# Fitting a minibinder to an REase AHJR-like domain

This site asks a binder to handle two kinds of chemistry side by side: strands bearing leucines and a phenylalanine, and loops rich in arginine and aspartate. Covering nonpolar groups is generally favorable, whereas taking water from charged ones carries a cost unless they find new partners. The target is an REase AHJR-like domain-containing protein from Alphaproteobacteria, and the binder is a helical minibinder of 89 residues. All structures and outcomes here are computed, with nothing measured experimentally.

Target sequence: MSGESALHIRLVECLERHVHERHPTERGLLMLLDHDSYGRDRPHRVNGYCPDLFASDLPATFEILGEAKTGPDLERPRSHAQIAAFLDHLSLQACGWFYLCVPPLSVGRGRQLLKRLRTPSRALVNVEVITLG

Starting binder: MRRRRRGYMSPANLELLVDAIRRGDEGAVRKVARFGRQAVADAEREDLDEETRRLVAEQKEALEAVERGDYAEALRLLERIIEFQERRR

The predicted pose of the binder on its target:
Amino acid sequence: MSGESALHIRLVECLERHVHERHPTERGLLMLLDHDSYGRDRPHRVNGYCPDLFASDLPATFEILGEAKTGPDLERPRSHAQIAAFLDHLSLQACGWFYLCVPPLSVGRGRQLLKRLRTPSRALVNVEVITLG
Amino acid sequence: MRRRRRGYMSPANLELLVDAIRRGDEGAVRKVARFGRQAVADAEREDLDEETRRLVAEQKEALEAVERGDYAEALRLLERIIEFQERRR
């Protein structure tokens, strides 16, 4: 089902840009993105859900997952389960990063969600809420 | 005016593969090529227009050269694919 909105596309582009800016690597960053410019280089399923972004350095010293959520999507229980599944996966990596990209008016709610999902087993996962602009 | 470039690795990931081959980093080559083979396999399951189908076939050929260790051929094919994908048609 193709329900992707123009806003969601912009949030995914924001994710891509932010990850490249925050994680410069000497050998390059393997990135898979749920965006037409990546063709079929789209992220694989992680704990039952497909993230909007996957990235990893080539020596595999860190792994990154990213998710774009509109305001309404951010409140859905399915989105909470999805994000929790990504955090659980990242907690098993040597160095895991999770980025949640939301519209500006949803930043506070996004931060509250990530704080609520921060269990002891997920405590070492690096998390950040980002937004447009 | 929807533009869809399906069934192939992004130019950025193709460049990573080229760079890994050139520096002899077999671990990186295997990592990037594995994701590329998945992208080609996913594309082959779709009903693609002729132009896109040709791009997928070219990427598949390049990845097969990588798999058999023919890196000279792989580089030649990959660099041609990157140039083609970076031009708009």

At the start, the binder's N-terminal loop lies near target R40 and D41, while helices 1 and 2 both reach target L30. Target residues are always labeled as such; all others belong to the binder. Each trial edits the baseline, meaning the best design so far.

## Trial 1: R3N/Y8I

Both edits fall in the N-terminal loop, where R3 has no lasting contact and Y8 grazes target G39, R40 and D41. The pair ranks better and becomes the baseline.

I8 rests against target R40 and makes main-chain hydrogen bonds with the backbone of target R40 and D41. The G7 backbone also bonds to target R40, while R6 leaves that residue and the like charge of target R42. N3 stays free. A β-branched residue at position 8 may favor an extended chain suited to backbone pairing, though neither edit is tested alone.

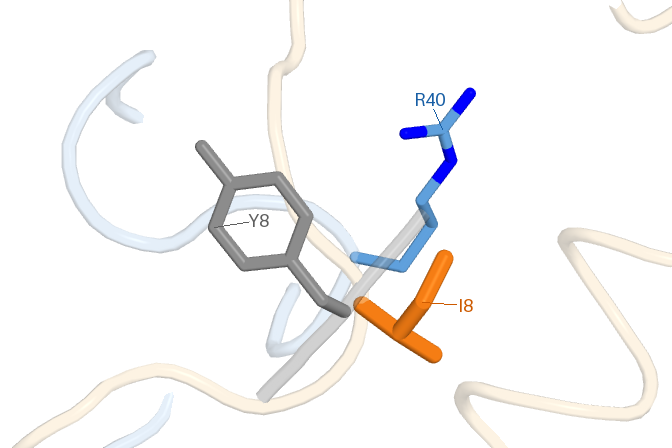
Y8I beside target R40, with the old side chain gray, the new one orange and the target blue. In every panel, a dashed line is a polar contact in that particular model; only those that persist from model to model count as bonds in the text.

## Trial 2: R5L/D42M

Neither R5 in the loop nor D42 in helix 2 touches the target consistently. The variant comes out far behind in the prediction.

L5 only brushes target G39, and M42 target R40. The binder shifts, and G7 and A43 lose their contacts with target R40. The new side chains apparently offer too little to offset that disturbance.

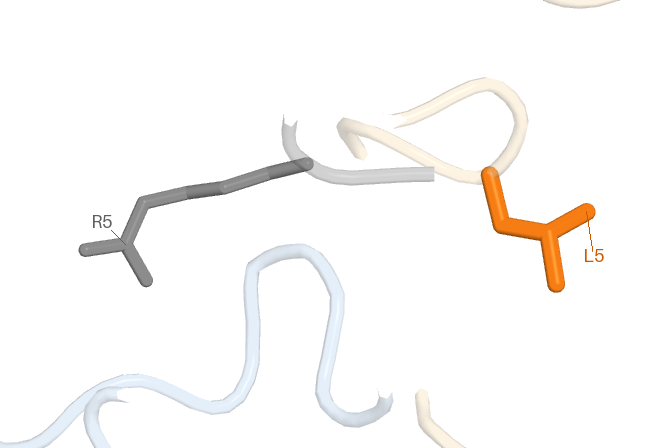
R5L, with the earlier binder superposed on the variant's pose.

## Trial 3: M1R/L16P

M1, at the chain's tip, skims target S2, while L16 in helix 1 lies against target G28, L30 and L58. These edits are predicted to impair binding severely.

No reliable placement of the binder emerges. Proline is the likelier culprit, since it removes leucine's nonpolar reach and lacks the amide hydrogen that a helix uses, but M1R cannot be cleared.

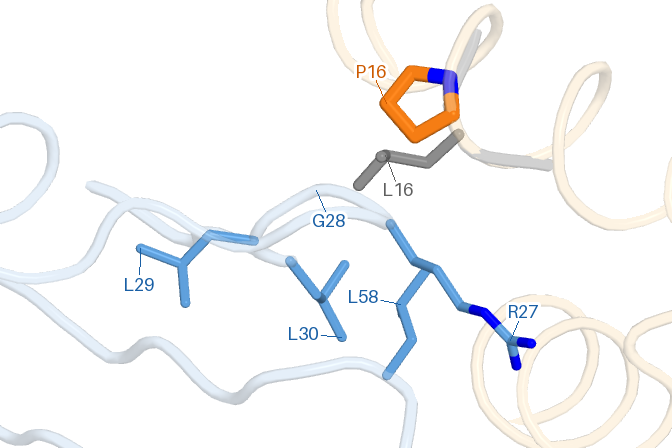
L16P, overlaid on the baseline's pose, with target R27, G28, L29, L30 and L58.

## Trial 4: R23I/L48F

R23 in helix 1 leans on target R27 despite their shared charge, and loop residue L48 just reaches target R40. The result ranks worse.

I23 still meets target R27, but F48 finds no stable partner, and G7 and A43 disengage from target R40. Any relief of repulsion seems outweighed by these losses.

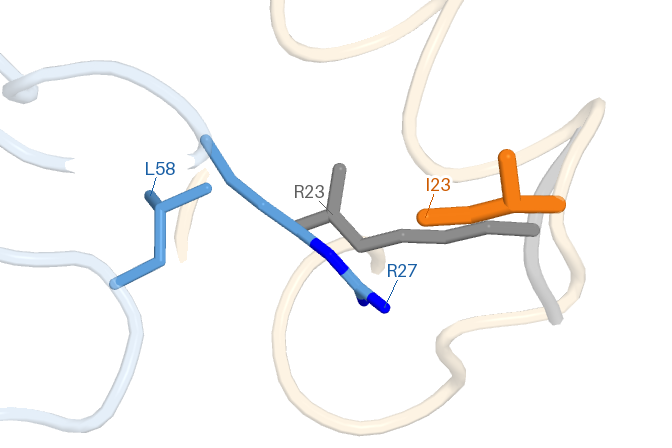
R23I with target R27 and L58.

## Trial 5: A43Q

The methyl group of A43, in helix 2, sits against target R40. Glutamine here is expected to hurt a great deal.

Q43 keeps that contact and even adds a hydrogen bond to target R40. However, G7 loses its own bond to that arginine, and D25 its salt bridge to target R27. The longer side chain probably makes its new bond at the expense of the wider fit.

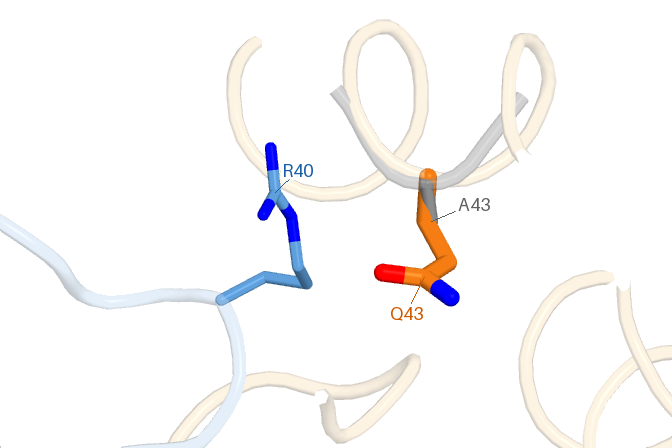
A43Q next to target R40.

## Trial 6: E15R/F35L

E15 in helix 1 has no regular partner on the target, whereas F35 in helix 2 nestles among target L30, L32, H44 and F54. This combination ranks far worse.

R15 remains unengaged, L35 reaches only target L30, and the bond from G7 to target R40 disappears. Leucine seems unable to span the surface that the ring covers, although the charge reversal at position 15 could contribute.

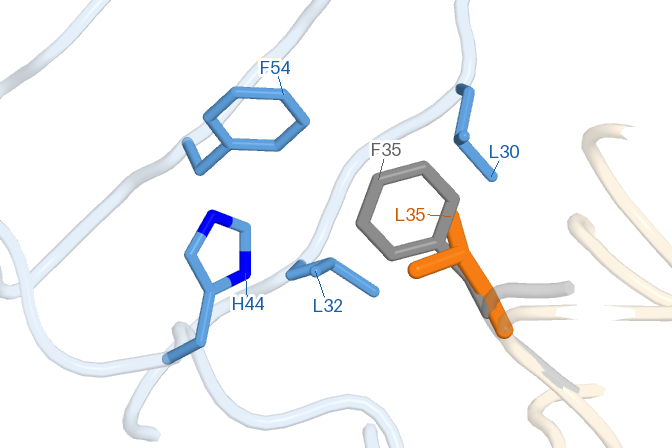
F35L among target L30, L32, H44 and F54.

## Trial 7: S10R

Loop residue S10 touches target Y38 and D41, hydrogen bonding to the latter through both backbone and hydroxyl. The prediction puts arginine behind.

R10 retains the backbone bond and forms a salt bridge with target D41, but serine's close packing goes. So do the contacts of G7 and A39 with target R40, and of D25 with target R27. A compact hydrogen-bonding group appears to suit this spot better than a long, complementary charge.

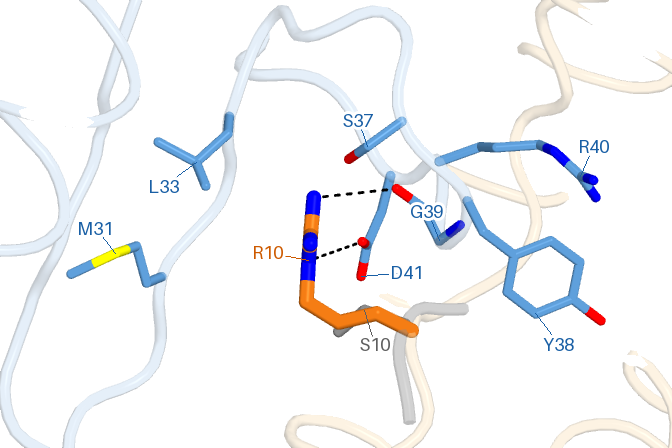
S10R with target M31, L33, S37, Y38, G39, R40 and D41.

## Trial 8: R6L/L16A

R6 in the loop makes glancing contact with target D36, G39 and R40; L16 in helix 1 covers target G28, L30 and L58. Predicted binding is much poorer.

The complex has no dependable pose from which to read contacts. Alanine suits helices, so helix breaking cannot explain both this result and trial 3. Loss of leucine's packing would, with the caveat that each variant carries a second edit.

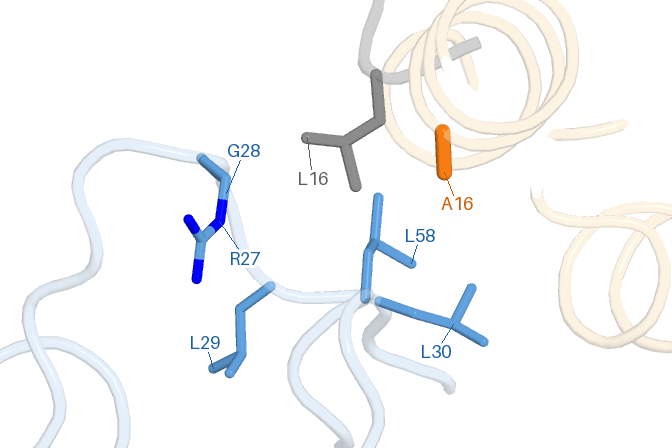
L16A facing target R27, G28, L29, L30 and L58.

## Trial 9: R5K/D42I

Loop residue R5 and helix 2 residue D42 still lack steady contacts in the baseline. Together these edits are predicted to improve binding, and both are carried forward.

K5 settles against target D36, and I42 against target R40. Lysine keeps a positive charge near the aspartate, while isoleucine can cover arginine's aliphatic stem. Trial 2 also made position 42 nonpolar, so that alone is insufficient. Side-chain shape, the charge at position 5, or both may make the difference.

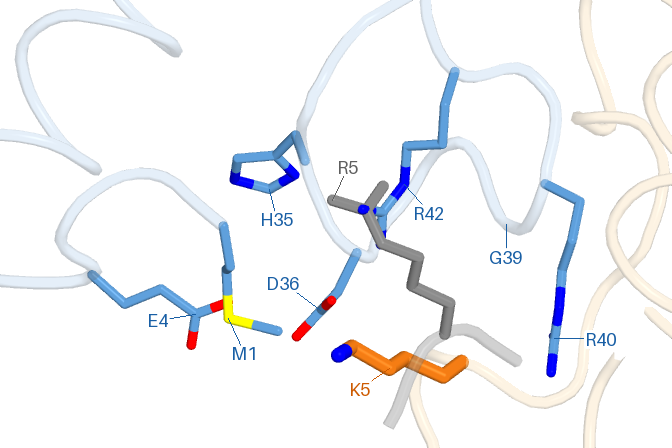
R5K with target M1, E4, H35, D36, G39, R40 and R42.

## Trial 10: K31L

K31 in helix 2 lies across target L30 and L58, hydrogen bonding to target S56 and the backbone of target D57. Leucine comes out ahead in the prediction and joins the baseline.

L31 keeps the contacts with the target's leucines and gives up the hydrogen bonds. Those bonds may not repay the cost of partly desolvating lysine's charge, a cost that leucine avoids.

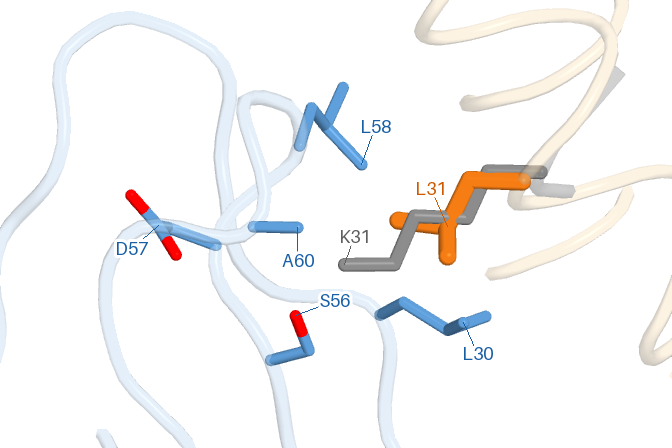
K31L with target L30, S56, D57, L58 and A60.

## Trial 11: A28L/A43L

These helix 2 alanines touch different parts of the site: A28 meets target L58, and A43 target R40. Enlarging both is expected to hurt badly.

L28 contacts target R27 and D57 instead, while L43 stays on target R40. The binder moves, breaking the backbone bonds of G7 and I8 to the target loop. Crowding is a plausible cause and agrees with A43Q, but the share due to A28L is unknown.

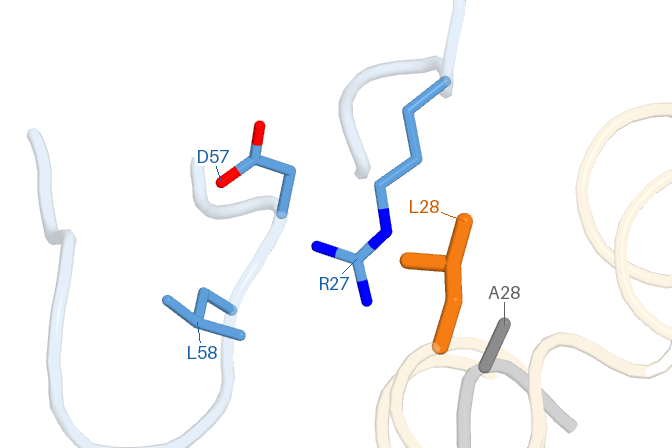
A28L near target R27, D57 and L58.

## Trial 12: M9I

M9, in the N-terminal loop, has only a faint contact with target D41. The edit ranks worse.

I9 is just as peripheral. Target D41 gains packing from A39 and loses it from N13, an exchange that does not clearly explain the result.

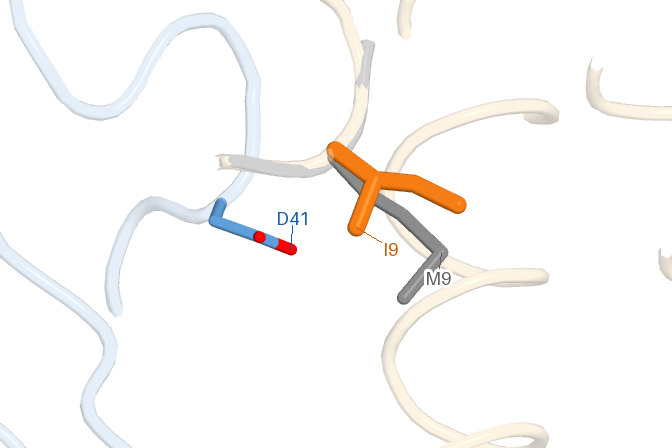
M9I beside target D41.

## Trial 13: R34A

R34 sits in helix 2 without a persistent target contact. Trimming it to alanine is predicted to impair binding.

A34 is likewise unengaged, and E46 actually gains a salt bridge to target R42. The contacts do not account for this outcome.

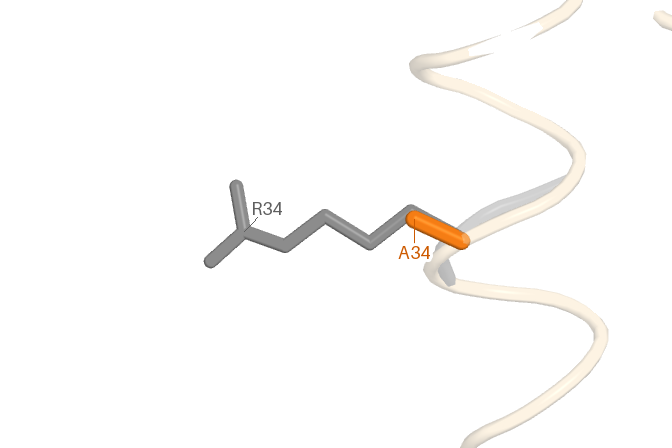
R34A in the binder.

## Trial 14: Q38E/E58S

Q38 in helix 2 hydrogen bonds to the backbone of target R42, while E58 in helix 3 makes no sustained contact. The pair falls behind the baseline in the prediction.

Neither new residue holds on to the target, and N13 stops packing against target D41. Glutamine's amide can donate a hydrogen bond to a backbone carbonyl, which charged glutamate cannot. That is a reasonable explanation, though E58S may also matter.

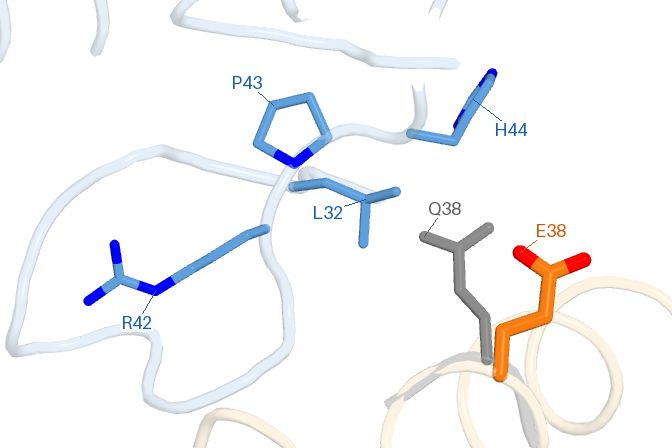
Q38E with target L32, R42, P43 and H44.

## Trial 15: F35L

This time the edit comes alone, replacing the helix 2 ring that contacts target L30, L32, H44 and F54. It ranks far worse.

L35 keeps target L30 and L32 but misses target H44 and F54. Q38 also loses its bond to target R42, and I42 its contact with target R40. Here the loss belongs to F35L itself, suggesting that the broad ring both fills this patch and seats the following turns of the helix.

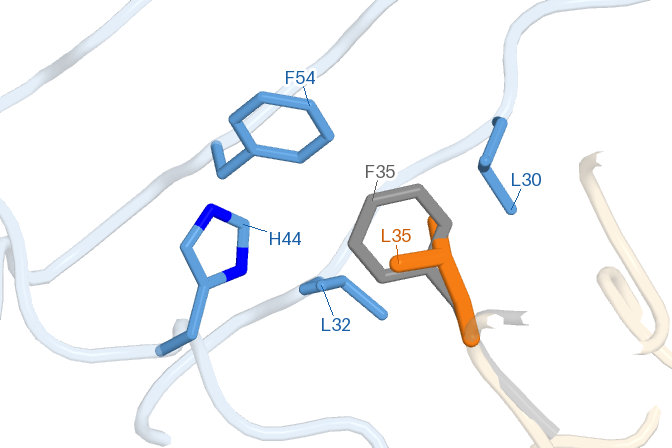
F35L against target L30, L32, H44 and F54.

## Trial 16: M9I/F35L

In the baseline, loop residue M9 grazes target D41, and F35 in helix 2 spans target L30, L32, H44 and F54. Changing both is expected to hurt greatly.

The binder cannot be placed with confidence. Each edit is unfavorable alone, and nothing suggests that one compensates for the other.

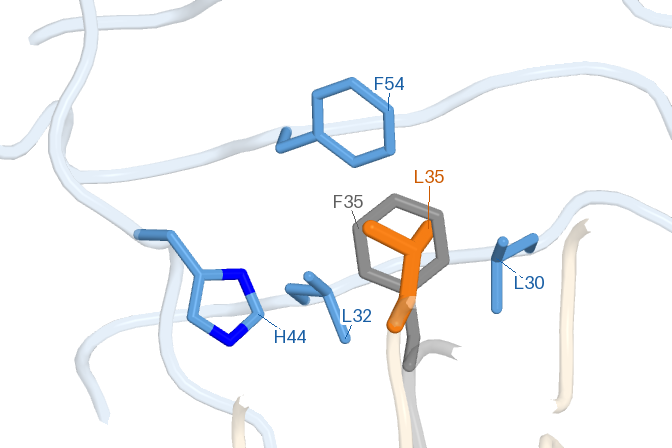
F35L shown with target L30, L32, H44 and F54.

## The resulting design

The best design is that of trial 10, carrying R3N/R5K/Y8I/K31L/D42I. It ranks far better than the start, and its interface is predicted with confidence.

Final binder: MRNRKRGIMSPANLELLVDAIRRGDEGAVRLVARFGRQAVAIAEREDLDEETRRLVAEQKEALEAVERGDYAEALRLLERIIEFQERRR

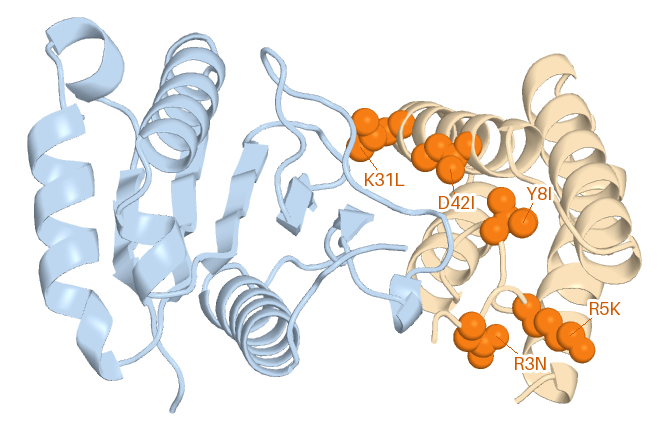
The whole final complex, with the target pale blue, the binder pale orange and side chains that differ from the start as orange spheres.

## What this target wants from a binder

The predictions favor nonpolar cover around target L30. The clearest preference is for phenylalanine at position 35, where it also reaches target L32, H44 and F54. Leucines at 16 and 31 cover target L30 and L58, with position 31 preferring leucine to a hydrogen-bonded lysine. A28 fits alongside, against target L58.

Along the target's charged loop, they favor backbone bonds and close packing. G7 and I8 bond through their main chain, a small polar S10 engages target D41, and the Q38 amide meets the backbone of target R42. N13, never edited, bonds to target M31 and D41. Target R40 is flanked by A39, I42 and A43, with E46 supplying a countercharge. I42 is supported only in company with K5, and I8 with N3.

The predictions argue against trading the ring at 35 for leucine or enlarging positions 10 and 43, and probably against alanine or proline at 16 and a carboxylate at 38. An added salt bridge or hydrogen bond is no assurance of progress, especially when the backbone bond from G7 to target R40 is lost in exchange.